# Designing a nanobody against methylated-DNA--[protein]-cysteine S-methyltransferase

The target is methylated-DNA--[protein]-cysteine S-methyltransferase.

Target sequence: MKLEGTDFQIKVWNELNKIPSGETKTYKEIAKILGNPKAARAVANACGKNPYPITIPCHRVIRSDGGLGGYSGEGGVEKKRQLLESEKNN

Starting nanobody, numbered sequentially along its chain: QVKLQQSGGGLVQPGGSLRLSCAASESISSTSVMGWYRQAPGNQRELVATINSGGDIRYADSVKGRFTISRDNAKNTVYLQMNNLEPGDTAVYYCNLLDFPNEYSALLYWGQGTQVTVSS

Structure prediction before any mutation:
Amino acid sequence: MKLEGTDFQIKVWNELNKIPSGETKTYKEIAKILGNPKAARAVANACGKNPYPITIPCHRVIRSDGGLGGYSGEGGVEKKRQLLESEKNN
Amino acid sequence: QVKLQQSGGGLVQPGGSLRLSCAASESISSTSVMGWYRQAPGNQRELVATINSGGDIRYADSVKGRFTISRDNAKNTVYLQMNNLEPGDTAVYYCNLLDFPNEYSALLYWGQGTQVTVSS
């Protein structure tokens, strides 16, 4: 079954899937990779529409200022912080 | 189309162990994620564990230390070893495959489901 999403959302989720455990990218970095360096807010919105948190690692995308941004998965931003910390401990 | 064939499951006493298997019918891409979800009656389907083709693994907090996910890329198969089972682990377990065959497609497949019942 094809996941429901716009072409842009699918491209974002594909890029999230490439981020290894223990690493992060910024919303701006993802936007640049997708050929639209000014689309960081649109990238963040696409991350928020991620239908399968953790499986598609949207928790691995953060703000360029180091802030976590949002997390649409269960537990909110606090869960995102926990996931990132656990992934750094290899 | 990829099909996921599950095997394993059944009835077990508390403290017991079971191993679930899920085989994909076709070779899957290097960017794929396989995993296990479960659904108890009256509940939403919840994540149990995921593993990507490079061996990057995540577990739900409720199963950490008791369940082990593994993947045999040559057989396109994912396994879930479930140890020290508790009545709260009773559910239908579904394997899934999330495949990104190219940058424009995201394909999600579900297995048929396998009942696991933990009862004294």

All structures and outcomes here are computed, and none was measured in an experiment.

## CDR3 and the target's loops

What does changing L to F at position 98, in the binder's CDR3, do?

Result: The mutant is predicted to bind worse than the parent, the best design so far. L98 nestles against target L3, T55 and I56, whereas the mutant has no reliable pose. A rigid aromatic ring may be too bulky for this hydrophobic patch.

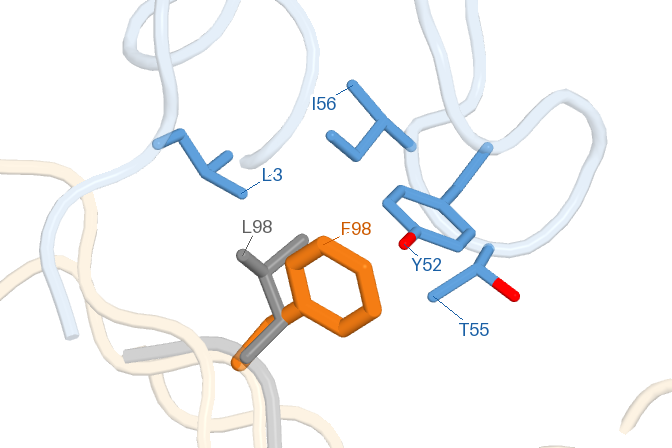
L to F at position 98 near target L3, Y52, T55 and I56, with the old side chain gray, the new one orange and target residues blue. These views use one predicted model apiece and draw its polar contacts as dashes; the text goes by what most predictions agree on, which may be fewer bonds.

How about Y to T at position 109, farther along CDR3?

Result: Predicted binding is worse. Y109 only grazes target M1, yet with threonine the complex cannot be placed with confidence. So faint a contact does not explain the loss.

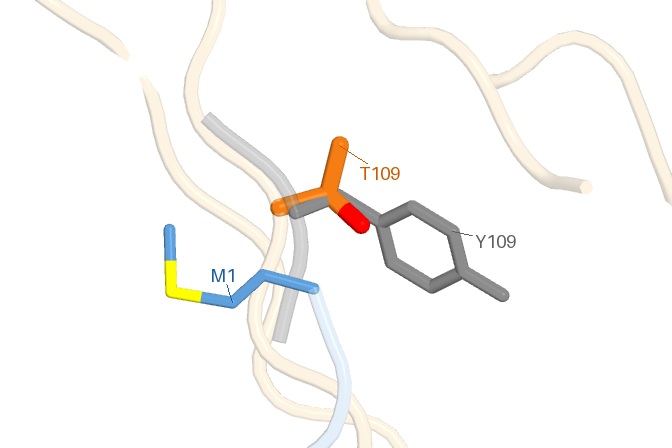
Y to T at position 109, beside target M1.

## CDR1, CDR2 and the target's first helix and following loop

What follows from D to T at position 56, in CDR2?

Result: This mutant is predicted to bind worse. D56 rests on target S21, hydrogen-bonds to its backbone and forms a salt bridge with target R60. Threonine yields no dependable pose, perhaps because its branched side chain cannot position a polar group in the same way.

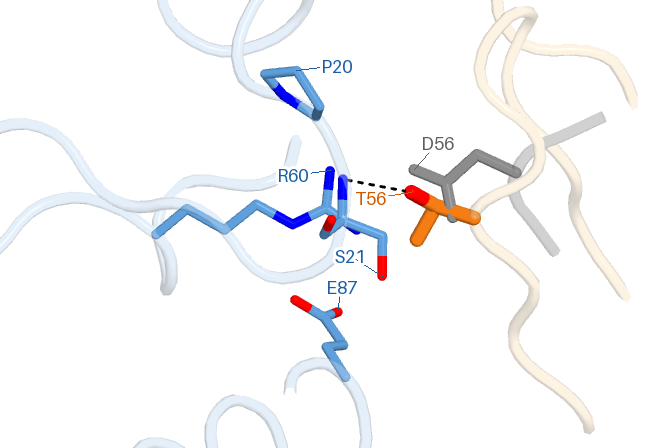
D to T at position 56, with target P20, S21, R60 and E87.

What happens with T to N at position 31, in CDR1?

Result: The mutant is predicted to bind better and becomes the parent. T31 hydrogen-bonds to target N17 through its own backbone. N31 lies against N17 and bonds to both N17 and target N14, including the N14 backbone. An amide can donate and accept hydrogen bonds, which probably suits this polar helix face.

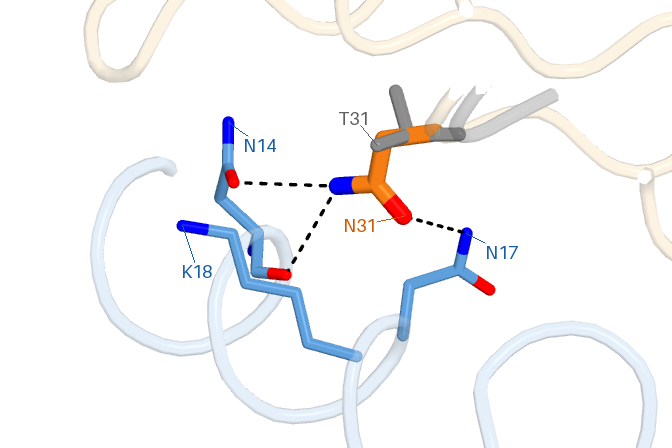
T to N at position 31, with target N14, N17 and K18.

How does N to Y at position 31 fare together with D to N at position 56?

Result: The pair is predicted to bind far worse, and no trustworthy pose emerges. It replaces both the amide bonded to target N14 and N17 and the charge paired with target R60. Tyrosine may crowd the helix, but this mutant cannot separate the two effects.

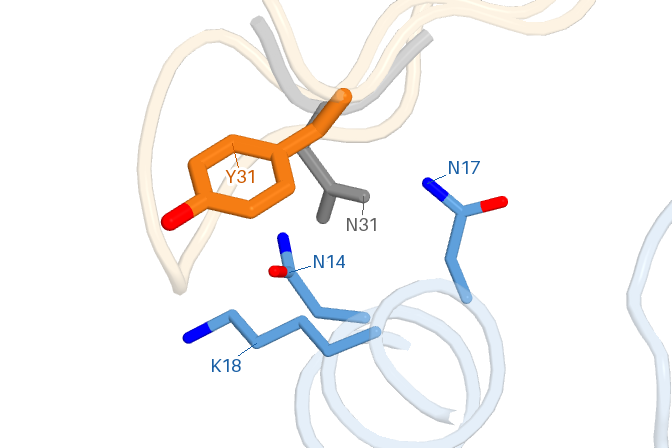
N to Y at position 31, with target N14, N17 and K18.

What about F to L at position 100 with Y to E at position 104, both in CDR3?

Result: Binding is predicted to be far worse, with the pose uncertain. In the parent, F100 covers target W13, N14, N17 and I56, and Y104 leans on target K11. Broad ring surfaces may matter along this helix, though either change could be responsible.

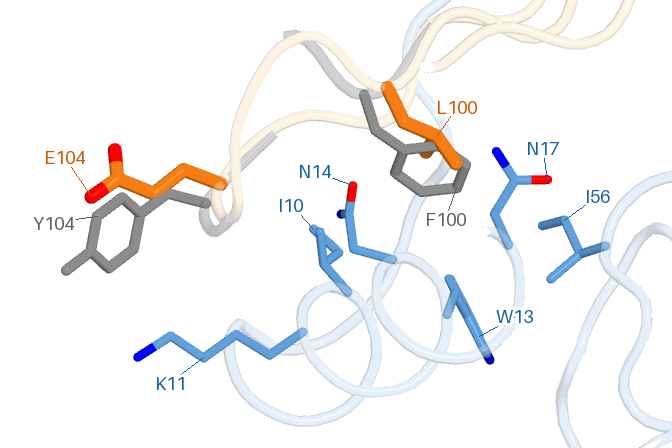
F to L at position 100 and Y to E at position 104, with target I10, K11, W13, N14, N17 and I56.

What comes of pairing D to N at position 56 with L to F at position 107, in CDR3?

Result: The mutant is predicted to bind better, and both changes carry forward. N56 gives up the salt bridge to target R60 but sits against target P20 and S21, hydrogen-bonding to the S21 backbone. F107 lies on target K2, as leucine did. Neither change can take sole credit, but N56 is evidently tolerated, which points to Y31 as the likelier cause of the earlier loss.

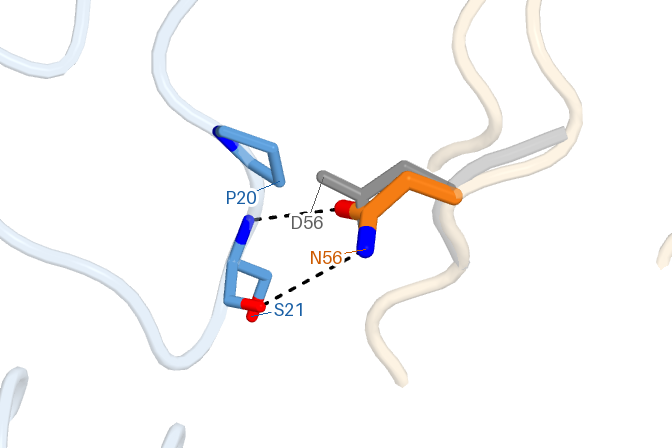
D to N at position 56 near target P20 and S21, with the old binder laid onto the new pose.

How do R to V at position 58 and Y to V at position 59 affect CDR2?

Result: Together they are predicted to bind worse. R58 forms a salt bridge with target E87, despite lying near the like-charged target R60, and the Y59 backbone bonds to target N90. V58 meets target I54 instead, and V59 makes no lasting contact. The added hydrophobic packing apparently fails to repay the lost polar links.

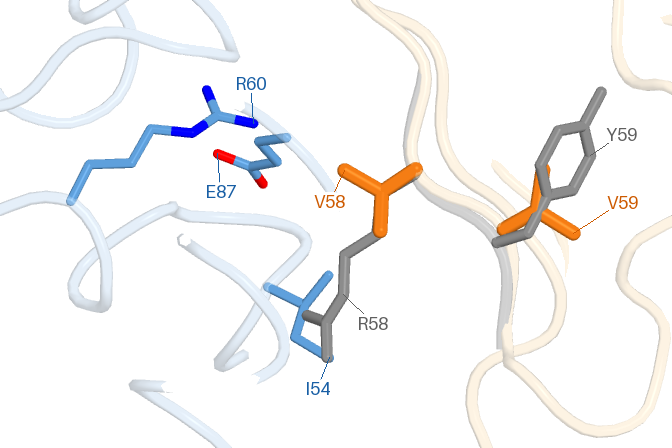
R to V at position 58 and Y to V at position 59 near target I54, R60 and E87, with the old binder laid onto the new pose.

What if N returns to T at position 31 in this parent?

Result: The reversal is predicted to bind far worse. N31 hydrogen-bonds to target N14 and N17 and now also rests on target K18, while threonine leaves the pose unresolved. This single change supports the idea that the amide anchors CDR1.

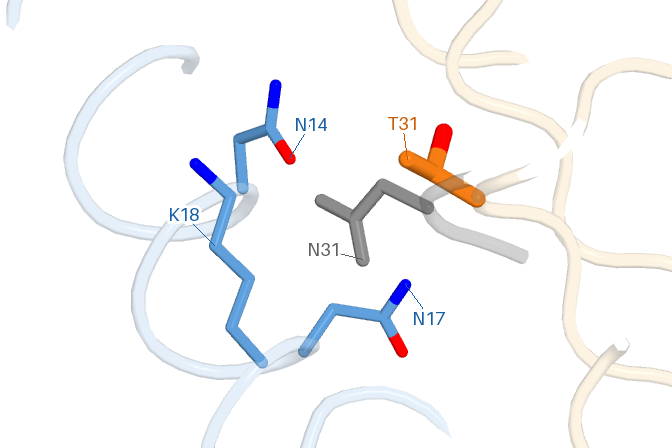
N to T at position 31, with target N14, N17 and K18.

## The rims of CDR2 and CDR3

What is the effect of Y to F at position 59 with E to L at position 103, in CDR3?

Result: Predicted binding is better, and this mutant is the new parent. F59 only brushes target S86 and N90, losing the backbone bond to N90. Where E103 lay against target K11, L103 skims target I10, K11 and N14. Binder K64 gains a hydrogen bond to the S86 backbone, but the contacts at the changed positions do not explain the gain.

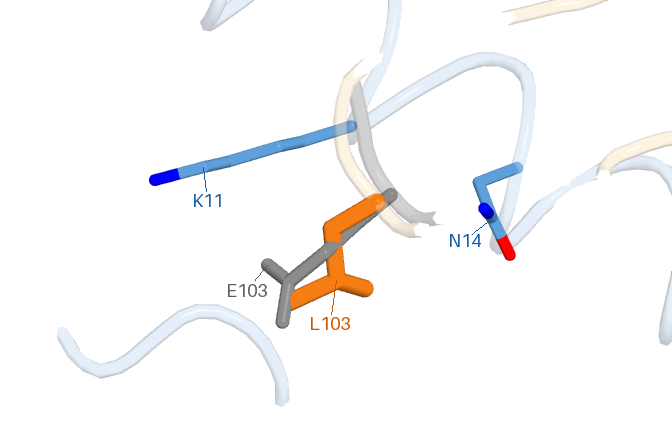
E to L at position 103, with target K11 and N14.

How does L to S at position 108, in CDR3, turn out?

Result: The mutant is predicted to bind far worse. Both residues pair backbone to backbone with target M1 and lie against target Y52, and serine even adds a hydrogen bond to Y52. That bond probably cannot replace leucine's nonpolar bulk beside the ring.

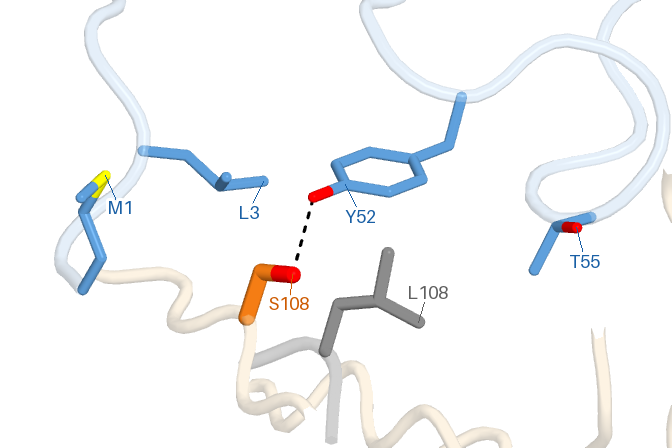
L to S at position 108, with target M1, L3, Y52 and T55.

What does restoring L to E at position 103, on its own, do?

Result: It is predicted to bind far worse, so leucine matters in this parent. Both side chains make only glancing contact with target I10, K11 and N14, which leaves the cause unclear. The effect may be indirect, since binder N56 loses target P20 and binder D61 loses its bond to target S86.

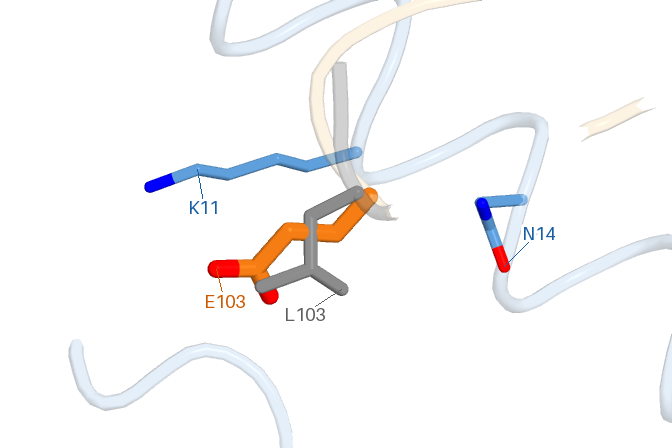
L to E at position 103, with target K11 and N14.

What about R to I at position 58 together with Y to I at position 109?

Result: Far worse binding is predicted. I58 trades arginine's contact with target S21 and salt bridge with target E87 for packing on target I54. Binder D61 and K64 also lose their bonds to target S86. I109, like tyrosine, hardly reaches target M1. The loss echoes the V58 mutant, although neither isolates position 58.

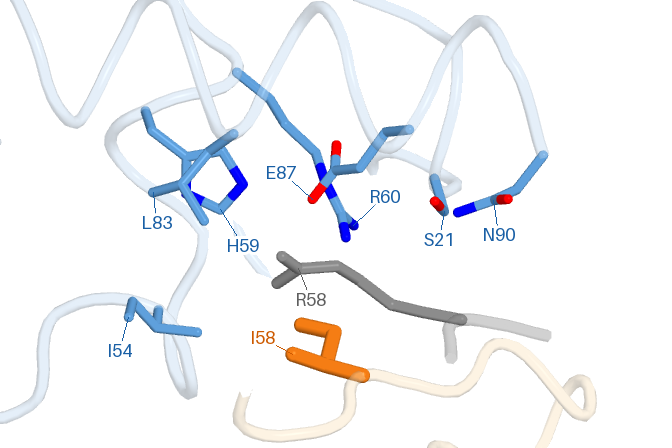
R to I at position 58, with target S21, I54, R60 and E87 among the residues drawn.

What happens with Y to Q at position 109?

Result: This mutant is predicted to bind better and takes over as parent. Tyrosine's faint touch on target M1 becomes a hydrogen bond to the M1 backbone. Glutamine's long, flexible amide plausibly reaches a partner that the shorter threonine and the nonpolar isoleucine cannot use.

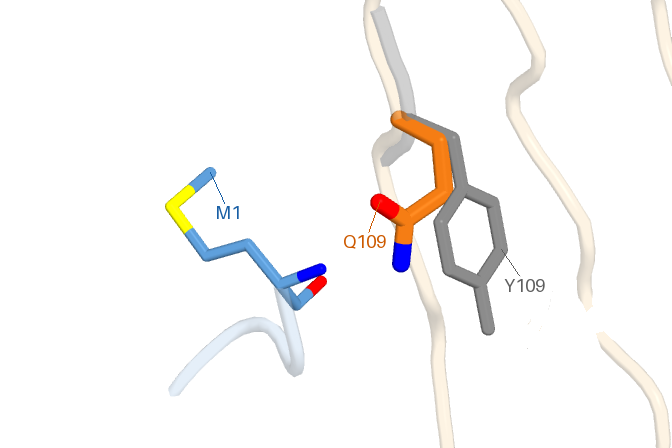
Y to Q at position 109, beside target M1.

## Along the target's first helix and its neighboring loops

How does N to D at position 56 combine with Y to K at position 104?

Result: The combination is predicted to bind worse. D56 keeps target P20 but loses target S21, and the earlier salt bridge to target R60 does not return. Y104 lies across target D7 and K11, whereas K104 merely grazes target I10. Either loss could account for the outcome.

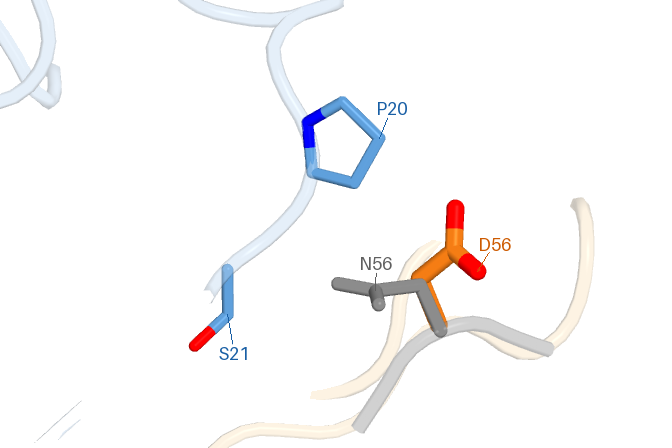
N to D at position 56, with target P20 and S21.

What follows from N to S at position 31 with V to S at position 33, both in CDR1?

Result: The mutant is predicted to bind far worse. S31 still bonds to target N14 but loses the N14 backbone, N17 and K18. S33 gains a hydrogen bond to target N17, which valine scarcely reached. Serine seems too short to stand in for N31, though the second change may contribute.

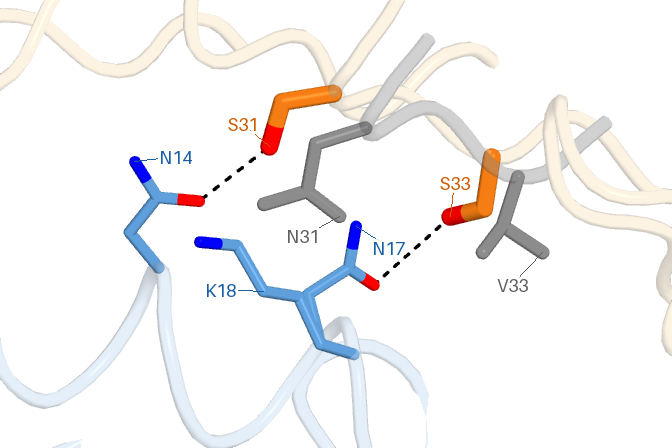
N to S at position 31 and V to S at position 33, with target N14, N17 and K18.

What does S to A at position 105, in CDR3, do?

Result: The mutant is predicted to bind about as well as the parent, which is retained. Both small residues make only marginal contact with target K2 and I10, so the hydroxyl appears to contribute little.

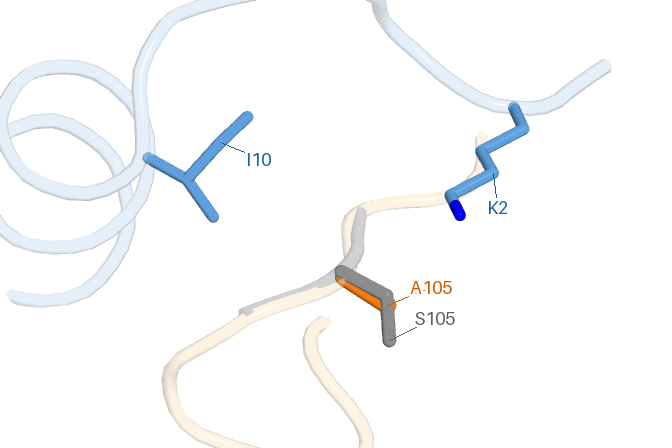
S to A at position 105, with target K2 and I10.

How does I to G at position 57, in CDR2, fare with L to I at position 103?

Result: Predicted binding is far worse. G57 loses isoleucine's light touch on target S21 and N90, and neighboring binder N56 lets go of target P20 and the S21 backbone. I103 still only skims the helix, now reaching target K18 rather than D7. Glycine may loosen CDR2, or branching at 103 may reshape CDR3.

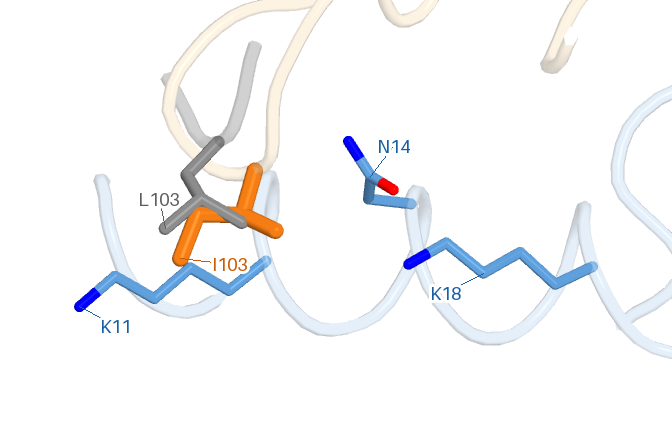
L to I at position 103, with target K11, N14 and K18.

## The whole interface

The best design carries N31, N56, F59, L103, F107 and Q109. It is predicted to bind far better than the starting nanobody, with a confidently modelled interface.

Final sequence: QVKLQQSGGGLVQPGGSLRLSCAASESISSNSVMGWYRQAPGNQRELVATINSGGNIRFADSVKGRFTISRDNAKNTVYLQMNNLEPGDTAVYYCNLLDFPNLYSAFLQWGQGTQVTVSS

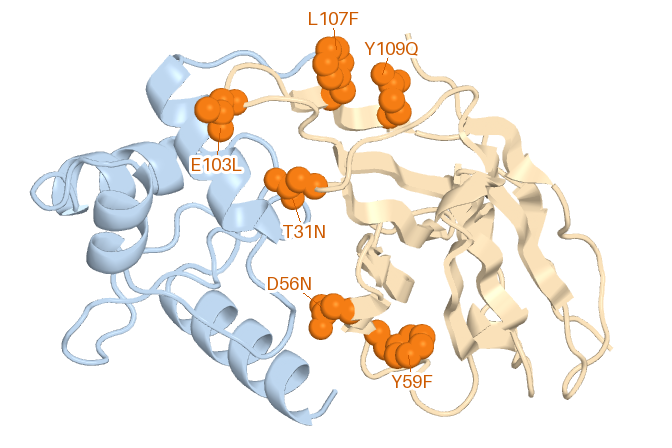
The final complex, with the target pale blue, the binder pale orange and side chains that differ from the start as orange spheres.

Along the target's first helix, the predictions favor an amide at binder position 31, bonding to target N14 and N17. They also favor leucine at 103, for reasons the contacts leave open. Aromatic F100 and Y104 cover the same helix and seem worth keeping, although they were never changed singly.

At the target's N-terminus, binder A106 and L108 pair with the backbone, and F107 rests on target K2. The predictions favor leucine at 108 beside target Y52, glutamine at 109 for the target M1 backbone, and leucine at 98 against target T55 and I56. In CDR2, the preferred designs have asparagine at 56 by target P20 and S21, and arginine at 58 opposite target E87. Binder framework residues Y37, Q44, D61 and K64 add hydrogen bonds.

The predictions argue against phenylalanine at 98, threonine at 31, 56 or 109, glutamate at 103 and serine at 108. Paired changes also caution against tyrosine or serine at 31, hydrophobic replacements at 58 and glycine at 57. Position 105 accepts serine or alanine.